The target is a bacterial winged helix-turn-helix transcriptional regulator. Its binding site spans helices, a connecting loop and neighbouring strands, mixing acidic side chains with hydrophobic patches. The binder is a 126-residue nanobody. All structures here are predicted, and each binding outcome is computed from the modelled interface rather than measured.

Target sequence: MRENGVVSIPAPTKPQLDAAARTFSLLATPVRLHLVALASEGEYDVGTLSELVGVSIATVSQHLSKLRLAGIISARREGRRQIYTVEDPHVIAMVEQILEHIAPDGTIAPDE

Starting nanobody: EVQLVESGGGVVQPGGSLRLSCAASGFSLSLNVMYWYRQAAGIERELIASIMGEVTTYYVDSVKGRFTISRDNSENTMYLQMNSLRAEDTGLYYCAKLAKSVVASLLQPPSDMAVWGQGTLVTVSS

Predicted complex (target, then binder):
């Protein structure tokens, strides 16, 4: 099983593979990956996410709808604003590990 | 561990300039709204500047046109360029990170911050 940090992946079912593939497909868009990283770090409304990502509010809203429908990002109302966050610790951990592994210039960074 | 370390403070004459740095570790500046606060003796911490993204900024009226907030995401460092310094600018300057459970915005009271730097002292005197 585990030995010196090596992880054994259990045999997946077909529904697990299909669901995982849909999740990765959603994160394969740099804007959506950026939104998930932001919402993993804190709580933001759509206007703040638009400013942080550097794309229009309409574009951010469309991506957030896809992420919310897939269960990747959560939303709640606070007055008139929709507040977005990632609550699932597995999504947070996945995004953190991928970004830690890739250097700022886009090359594969060495693990420690 | 999330840490913020300010530097660049010092003694300067009125009309002079200083550049403050805030080095962040344990989190990414690019994923956060970031804040500079100032504390003069006997006064509560005052929000003086904040930055969201690359260009969206806030400045308190007393520093507009004199101070410029910026960040270098590749160095994970935020800056405050302070020009035309006045005696009233004397104080401790802090950078701060918002508590994760608080909705981020350009204007935040100091009570919403989870992490503070140690502060860097700026003294403007002739």
């Amino acid at each position: 099983m585990r030995e010196n940090g090596v992880v054994s992946i259990p045999a997946p079912t077909k529904p697990q593979l299909d669901a995982a593939a849909r999740t990765f497909s959603l994160l394969a868009t740099p804007v959506r990956l950026h939104l998930v990283a932001l919402a993993s770090e804190g709580e933001y409304d759509v206007g703040t996410l638009s400013e942080l990502v550097g794309v229009s509010i309409a574009t951010v809203s469309q991506h957030l709808s896809k992420l919310r429908l897939a269960g990747i990002i959560s939303a709640r109302r606070e007055g008139r604003r929709q507040i977005y966050t990632v609550e699932d610790p597995h999504v947070i951990a996945m995004v953190e590990q991928i970004l830690e592994h890739i250097a700022p210039d886009g090359t594969i960074a060495p693990d420690e | 561990e999330v840490q913020l370390v300010e530097s660049g403070g010092g003694v300067v004459q009125p009309g002079g300039s200083l550049r403050l740095s805030c080095a962040a570790s344990g989190f990414s500046l690019s994923l956060n709204v970031m804040y500079w606060y100032r504390q003069a003796a006997g006064i509560e911490r005052e929000l003086i500047a904040s930055i969201m993204g690359e260009v969206t900024t806030y400045y308190v009226d007393s520093v507009k046109g004199r101070f410029t907030i910026s960040r270098d995401n590749s160095e994970n460092t935020m800056y405050l360029q302070m020009n035309s310094l006045r005696a009233e600018d004397t104080g401790l300057y802090y950078c701060a990170k918002l508590a994760k459970s608080v909705v981020a915005s350009l204007l935040q009271p100091p009570s919403d911050m989870a992490v503070w730097g140690q502060g860097t002292l700026v003294t403007v005197s002739s």

Numbering is sequential along each chain, not by an antibody scheme. Each design is compared with its parent, the best so far.

Initially, the nanobody's CDR1 loop sets L31 against target A37, L38 and E41, with a backbone hydrogen bond to Y44, while its N32 hydrogen-bonds to target E41. In CDR2, M52 lies against target T48, E51 and L52, and T56 hydrogen-bonds to E51. CDR3 engages through K100, V103 and A104.

## Design 1: V103I and A114G

After V103I and A114G, the binder is predicted to lose affinity relative to the parent. Binder V103 rests against target I83, whereas A114 has no stable contact. Isoleucine may crowd that spot, or glycine may loosen CDR3, but the variant cannot be placed reliably enough to tell.

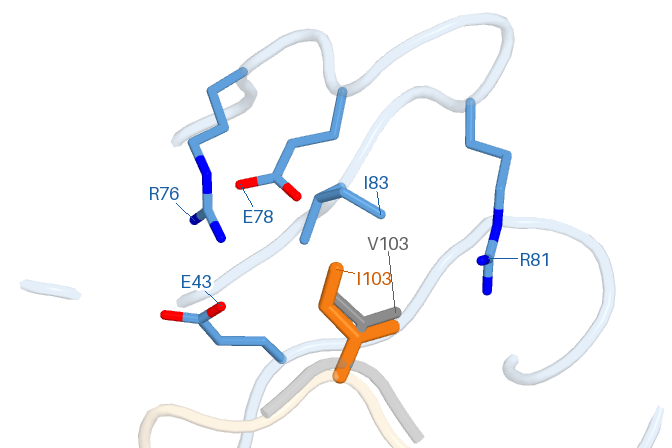
V103I near target E43 and I83, with the old side chain gray, the new one orange and target residues blue. These views use one predicted model apiece and draw its polar contacts as dashes; the discussion ignores those that don't recur across predictions.

## Design 2: K97V and V102Y

What K97V and V102Y do to predicted binding is reduce it sharply. These CDR3 positions only graze target E41 and E43, respectively. No dependable pose emerges, perhaps because a positive charge is lost beside an acidic surface or because tyrosine is too bulky.

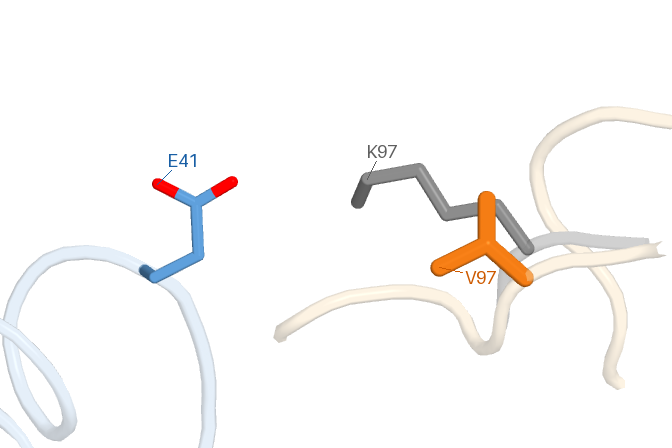
K97V near target E41, overlaid on the parent's pose.

## Design 3: N32D and V103I

Predicted binding strength with N32D and V103I seems far lower than for the parent. The new contacts are uncertain, but aspartate cannot donate asparagine's hydrogen bond to target E41 and would probably repel it. Isoleucine beside target I83 may add to the cost.

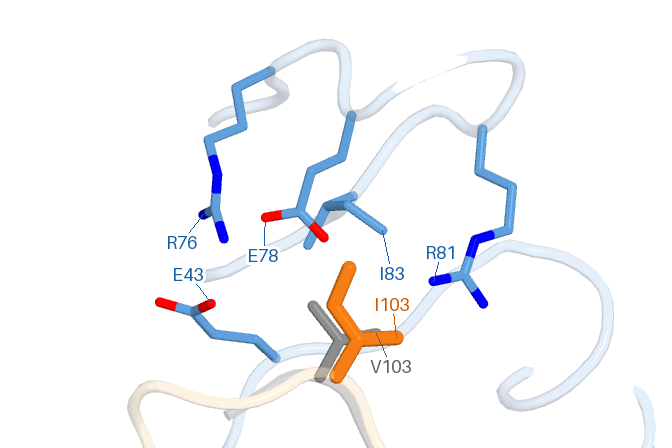
V103I near target E43 and I83, overlaid on the parent's pose.

## Design 4: N32R and K100R

For N32R and K100R, the predicted call is worse. Both parent residues meet target E41, and K100 also hydrogen-bonds to the backbone of target S40. Arginine looks attractive near glutamate, yet the model finds no convincing arrangement, suggesting that fit matters alongside charge.

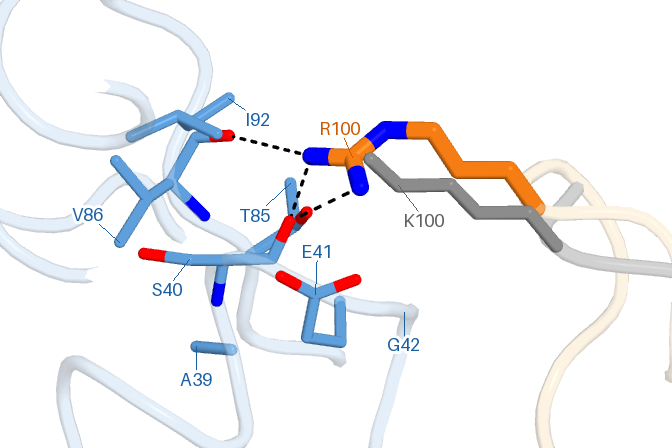
K100R near target S40, E41 and V86.

## Design 5: G53L and E54T

In silico, affinity with G53L and E54T declines steeply from the parent's. In CDR2, G53 sits at the edge of target E51 and L52, while E54 makes no lasting contact. Leucine might crowd this edge or alter the loop's turn, though the variant's placement is unresolved.

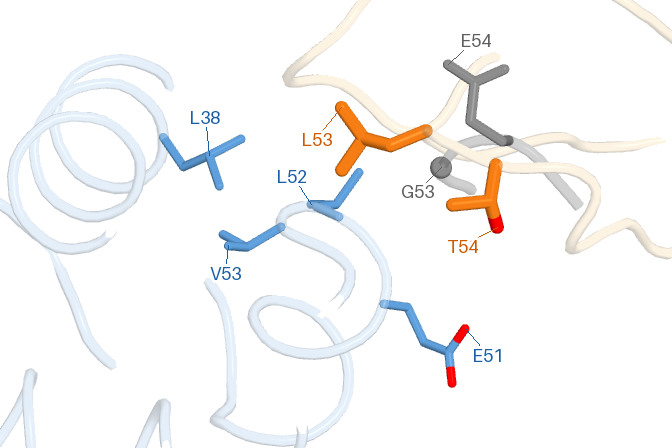
G53L and E54T near target E51 and L52, overlaid on the parent's pose.

## Design 6: L31H and K100Y

With L31H and K100Y in place, modelled binding is much weaker than for the parent, and the pose is uncertain. Histidine brings a polar ring where leucine met hydrophobic target A37 and L38. Tyrosine removes the charged amine near target S40 and E41. Either could explain the loss.

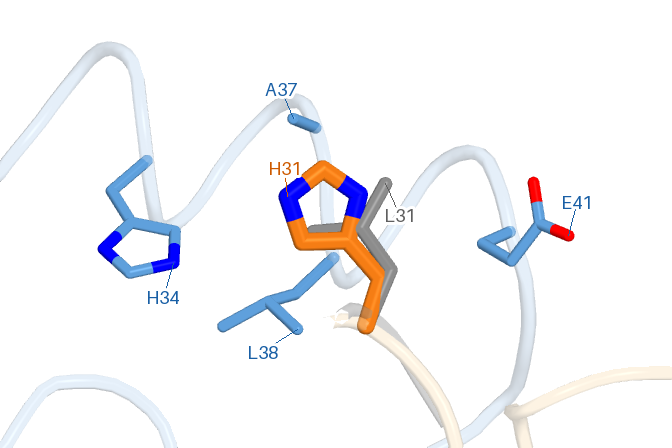
L31H near target A37, L38 and E41, overlaid on the parent's pose.

## Design 7: V33E and V103L

After V33E and V103L, the binder is expected to show a large loss in affinity. Binder V33 only brushes target T48, but glutamate adds negative charge near an acidic site. Leucine reshapes the side chain facing target I83. Without a reliable pose, both remain possible causes.

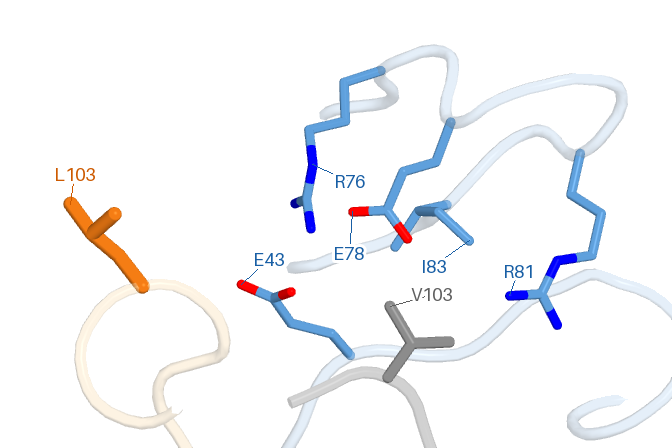
V103L near target E43 and I83, overlaid on the parent's pose.

## Design 8: S28N and V103S

The predicted effect of S28N and V103S is to reduce binding. Binder S28 has no consistent partner, so suspicion falls on position 103, where a small polar serine would cover target I83 poorly. The modelled complex is too uncertain to confirm this.

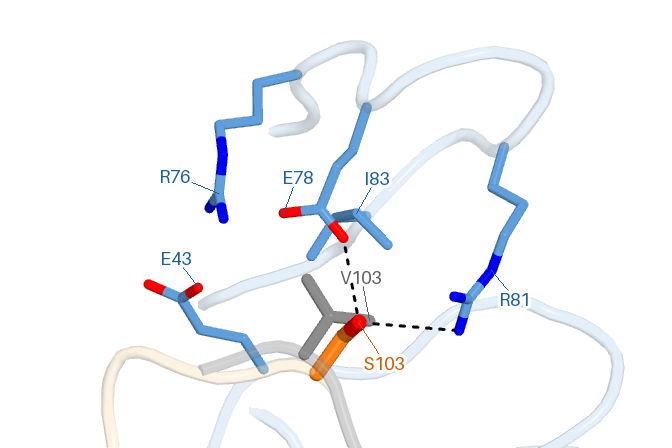
V103S near target E43 and I83.

## Design 9: V102R and A104I

Computed binding with V102R and A104I seems far weaker than for the parent. Binder A104 forms a backbone-to-backbone hydrogen bond with target E43 and nestles against Y44. No clear pose survives: branched isoleucine may prevent that close approach, outweighing any attraction between the new arginine and E43.

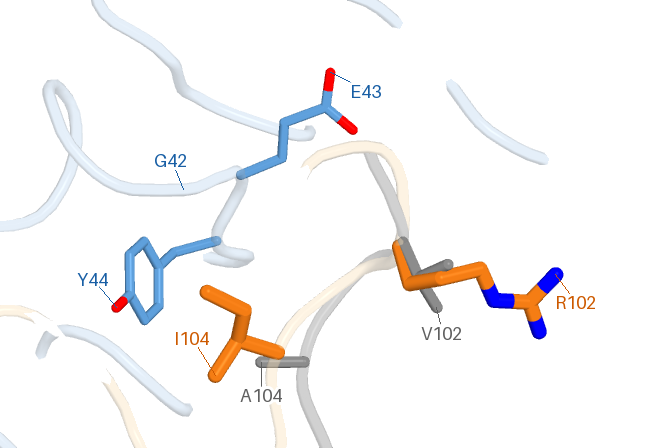
A104I and V102R near target G42, E43 and Y44.

## Design 10: S28R and L106I

For S28R and L106I, the predicted call is far better. The long arginine reaches from CDR1 to lie against target L99, a helix residue that serine did not engage. Binder position 106 has no stable contact before or after, while V103 gains contact with target E43. The added reach is the likelier explanation, although the mutations are not separated. Both pass into the new parent.

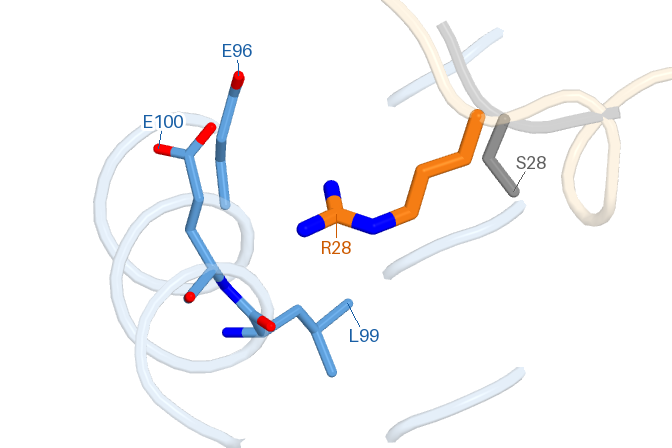
S28R near target E96, L99 and E100.

## Design 11: S30I and N32L

In silico, affinity with S30I and N32L falls far below the new parent's. Binder position 30 skims target L38 with either side chain. Leucine 32 still touches target E41 but loses asparagine's hydrogen bond, suggesting that this carboxylate needs a polar partner.

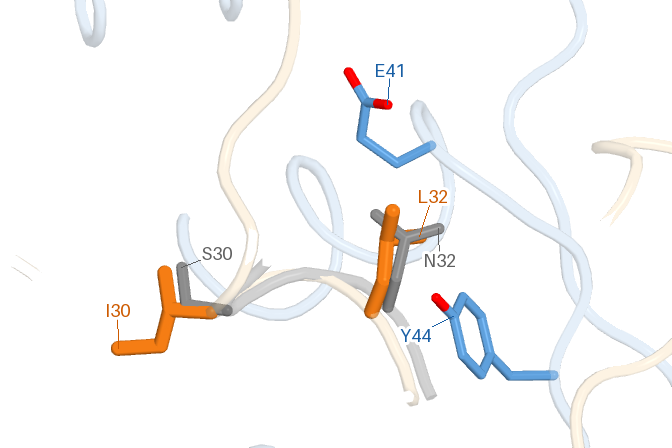
N32L and S30I with target E41 and Y44.

## Design 12: F27N and V33W

With F27N and V33W in place, predicted binding is much weaker than for the parent. These CDR1 residues lightly touch target E41 and T48, respectively, and the variant has no trustworthy pose. Tryptophan may be too large, or losing phenylalanine may unsettle the loop.

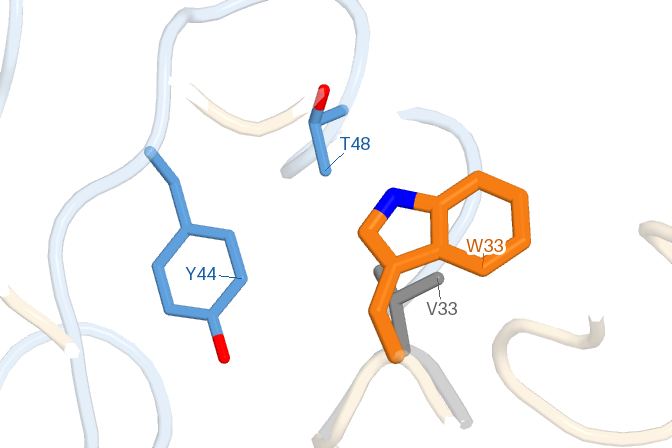
V33W near target Y44 and T48, overlaid on the parent's pose.

## Design 13: R28A and K100R

After R28A and K100R, the binder is predicted to lose affinity. Alanine gives up the contact with target L99. Arginine 100 keeps lysine's contacts with target S40 and E41 and adds a hydrogen bond to the V86 backbone. The decline despite that addition is consistent with a useful role for binder R28.

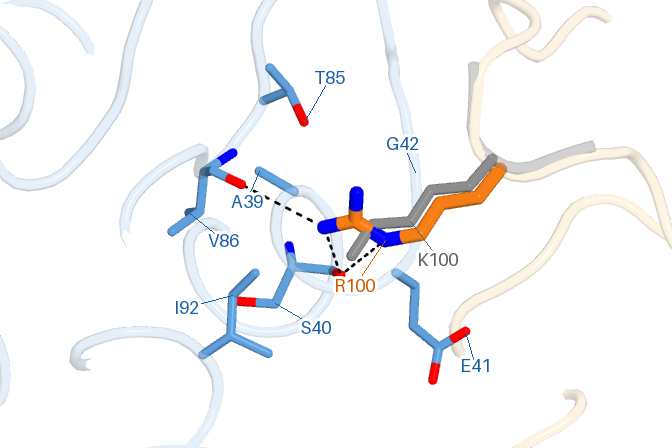
K100R near target S40, E41 and V86.

## Design 14: V33I and S101N

What V33I and S101N do to modelled binding is improve it. Isoleucine 33 grazes target L52 as well as T48, and position 101 stays at the fringe of target E43. Elsewhere, binder R28 gains a salt bridge to target E96, while V103 loses its contact with E43. The small local changes do not clearly explain the gain, which may be indirect. Both mutations are carried forward.

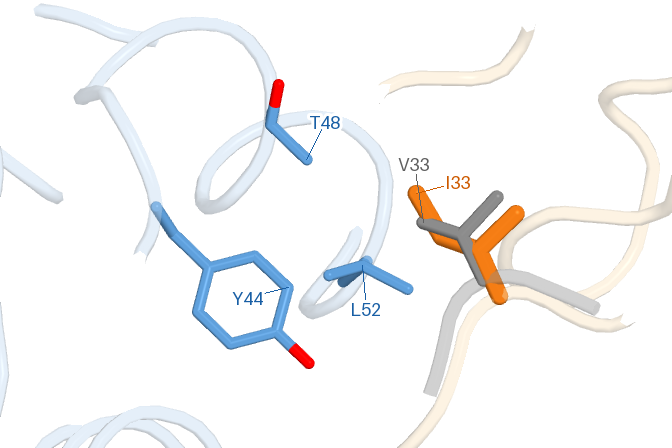
V33I near target Y44, T48 and L52.

## Design 15: G53N and A99P

Predicted binding strength with G53N and A99P seems higher than for the parent. Asparagine turns glycine's glancing contact into a hydrogen bond to the backbone of target E51. Proline, like alanine before it, has no steady partner but may stiffen CDR3. Its neighbour K100 now rests against target S40 and shifts its hydrogen bond to the V86 backbone, and binder V103 regains target E43. Either mutation could be responsible, and both join the parent.

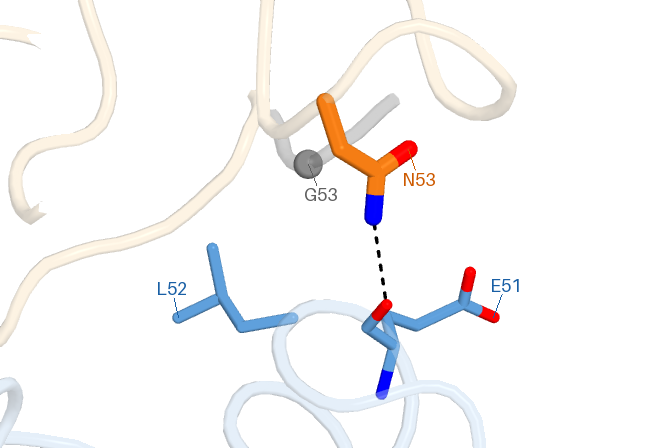
G53N near target E51 and L52.

## Design 16: N32H and M52T

For N32H and M52T, the computed call is worse. Histidine touches target E41 without asparagine's hydrogen bond, while threonine keeps methionine's contacts with target E51 and L52. Binder K100 loses its bond to target V86, and V103 loses E43. These losses apparently outweigh new contacts from binder I33 to target T48 and from N53 to E51.

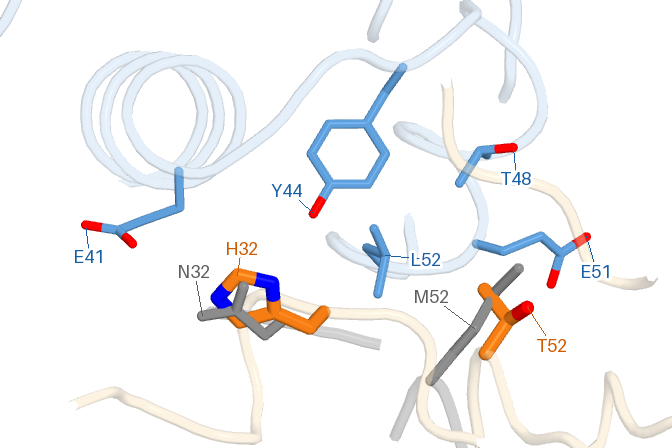
M52T and N32H near target E41, E51 and L52.

## Design 17: K100I and A104F

In silico, affinity with K100I and A104F drops sharply, leaving no credible pose. Isoleucine cannot replace lysine's hydrogen bond to target V86. Phenylalanine puts a large ring where alanine fits against target Y44, possibly disrupting the backbone pairing with E43.

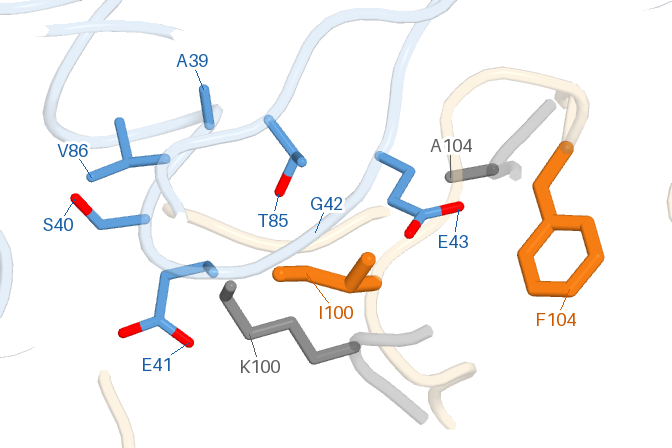
K100I and A104F near target S40, E43 and V86, overlaid on the parent's pose.

## Design 18: F27N and K100R

With F27N and K100R in place, binding is expected to be weaker than for the parent. Position 27 loses its light touch on target E41. Arginine hydrogen-bonds to the target backbone at S40 and V86 but lacks lysine's packing against S40 and E41, while binder M52 gains target T48. Poorer packing or a less settled CDR1 could account for the decline.

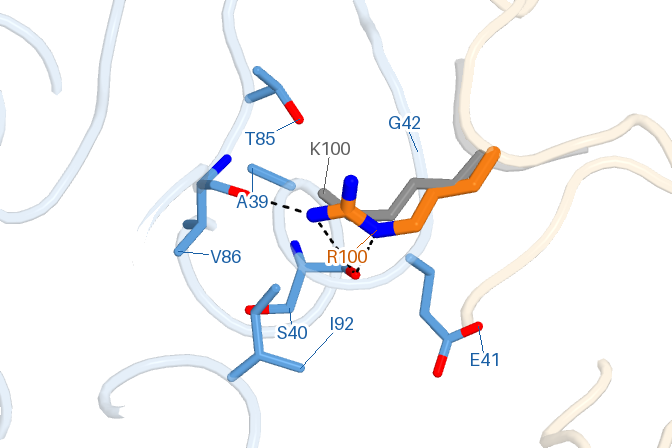
K100R near target S40, E41 and V86.

## Design 19: R28S and A104L

After R28S and A104L, the binder is predicted to show a large loss in affinity. Short, neutral serine cannot reproduce arginine's salt bridge to target E96 and is unlikely to reach L99, where arginine both packs and hydrogen-bonds to the backbone. Leucine may crowd target E43 and Y44, although the new contacts cannot be assigned.

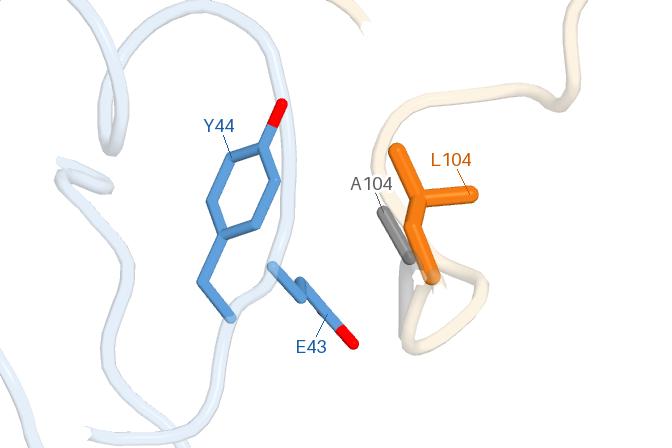
A104L near target E43 and Y44.

## What the target wants

The best overall is design 15, which carries S28R, V33I, G53N, A99P, S101N and L106I. It has a confidently modelled interface and is predicted to bind far better than the starting nanobody.

Final sequence: EVQLVESGGGVVQPGGSLRLSCAASGFRLSLNIMYWYRQAAGIERELIASIMNEVTTYYVDSVKGRFTISRDNSENTMYLQMNSLRAEDTGLYYCAKLPKNVVASILQPPSDMAVWGQGTLVTVSS

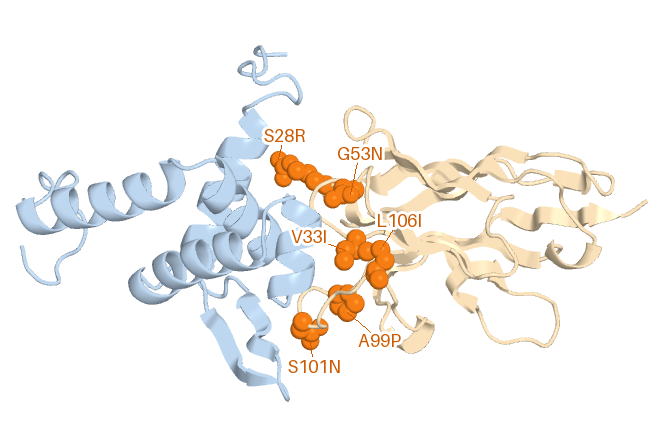
The final complex, with the target pale blue, the binder pale orange and side chains that differ from the start as orange spheres.

Because mutations come in pairs, preferences at single positions remain inferences. In CDR1, the predictions favor a long, positive side chain at 28 to reach target E96 and L99, and leucine at 31 against A37 and L38. They favor asparagine at 32 to hydrogen-bond with target E41, and a moderate hydrophobic residue at 33, where isoleucine finally rests on Y44. In CDR2, they favor methionine at 52 against target E51 and L52, with polar N53 and T56 bonding to E51.

In CDR3, the favored set is lysine at 100 for target S40, E41 and V86, valine at 103 against E43 and I83, and a small alanine at 104 for backbone pairing with E43.

The predictions argue against acidic residues at binder positions 32 and 33, tryptophan at 33, bulk at 104, and shortening R28. Every design that replaces N32, K100 or V103 fares worse, even with conservative swaps. The predicted gains come from keeping that core and changing the positions around it.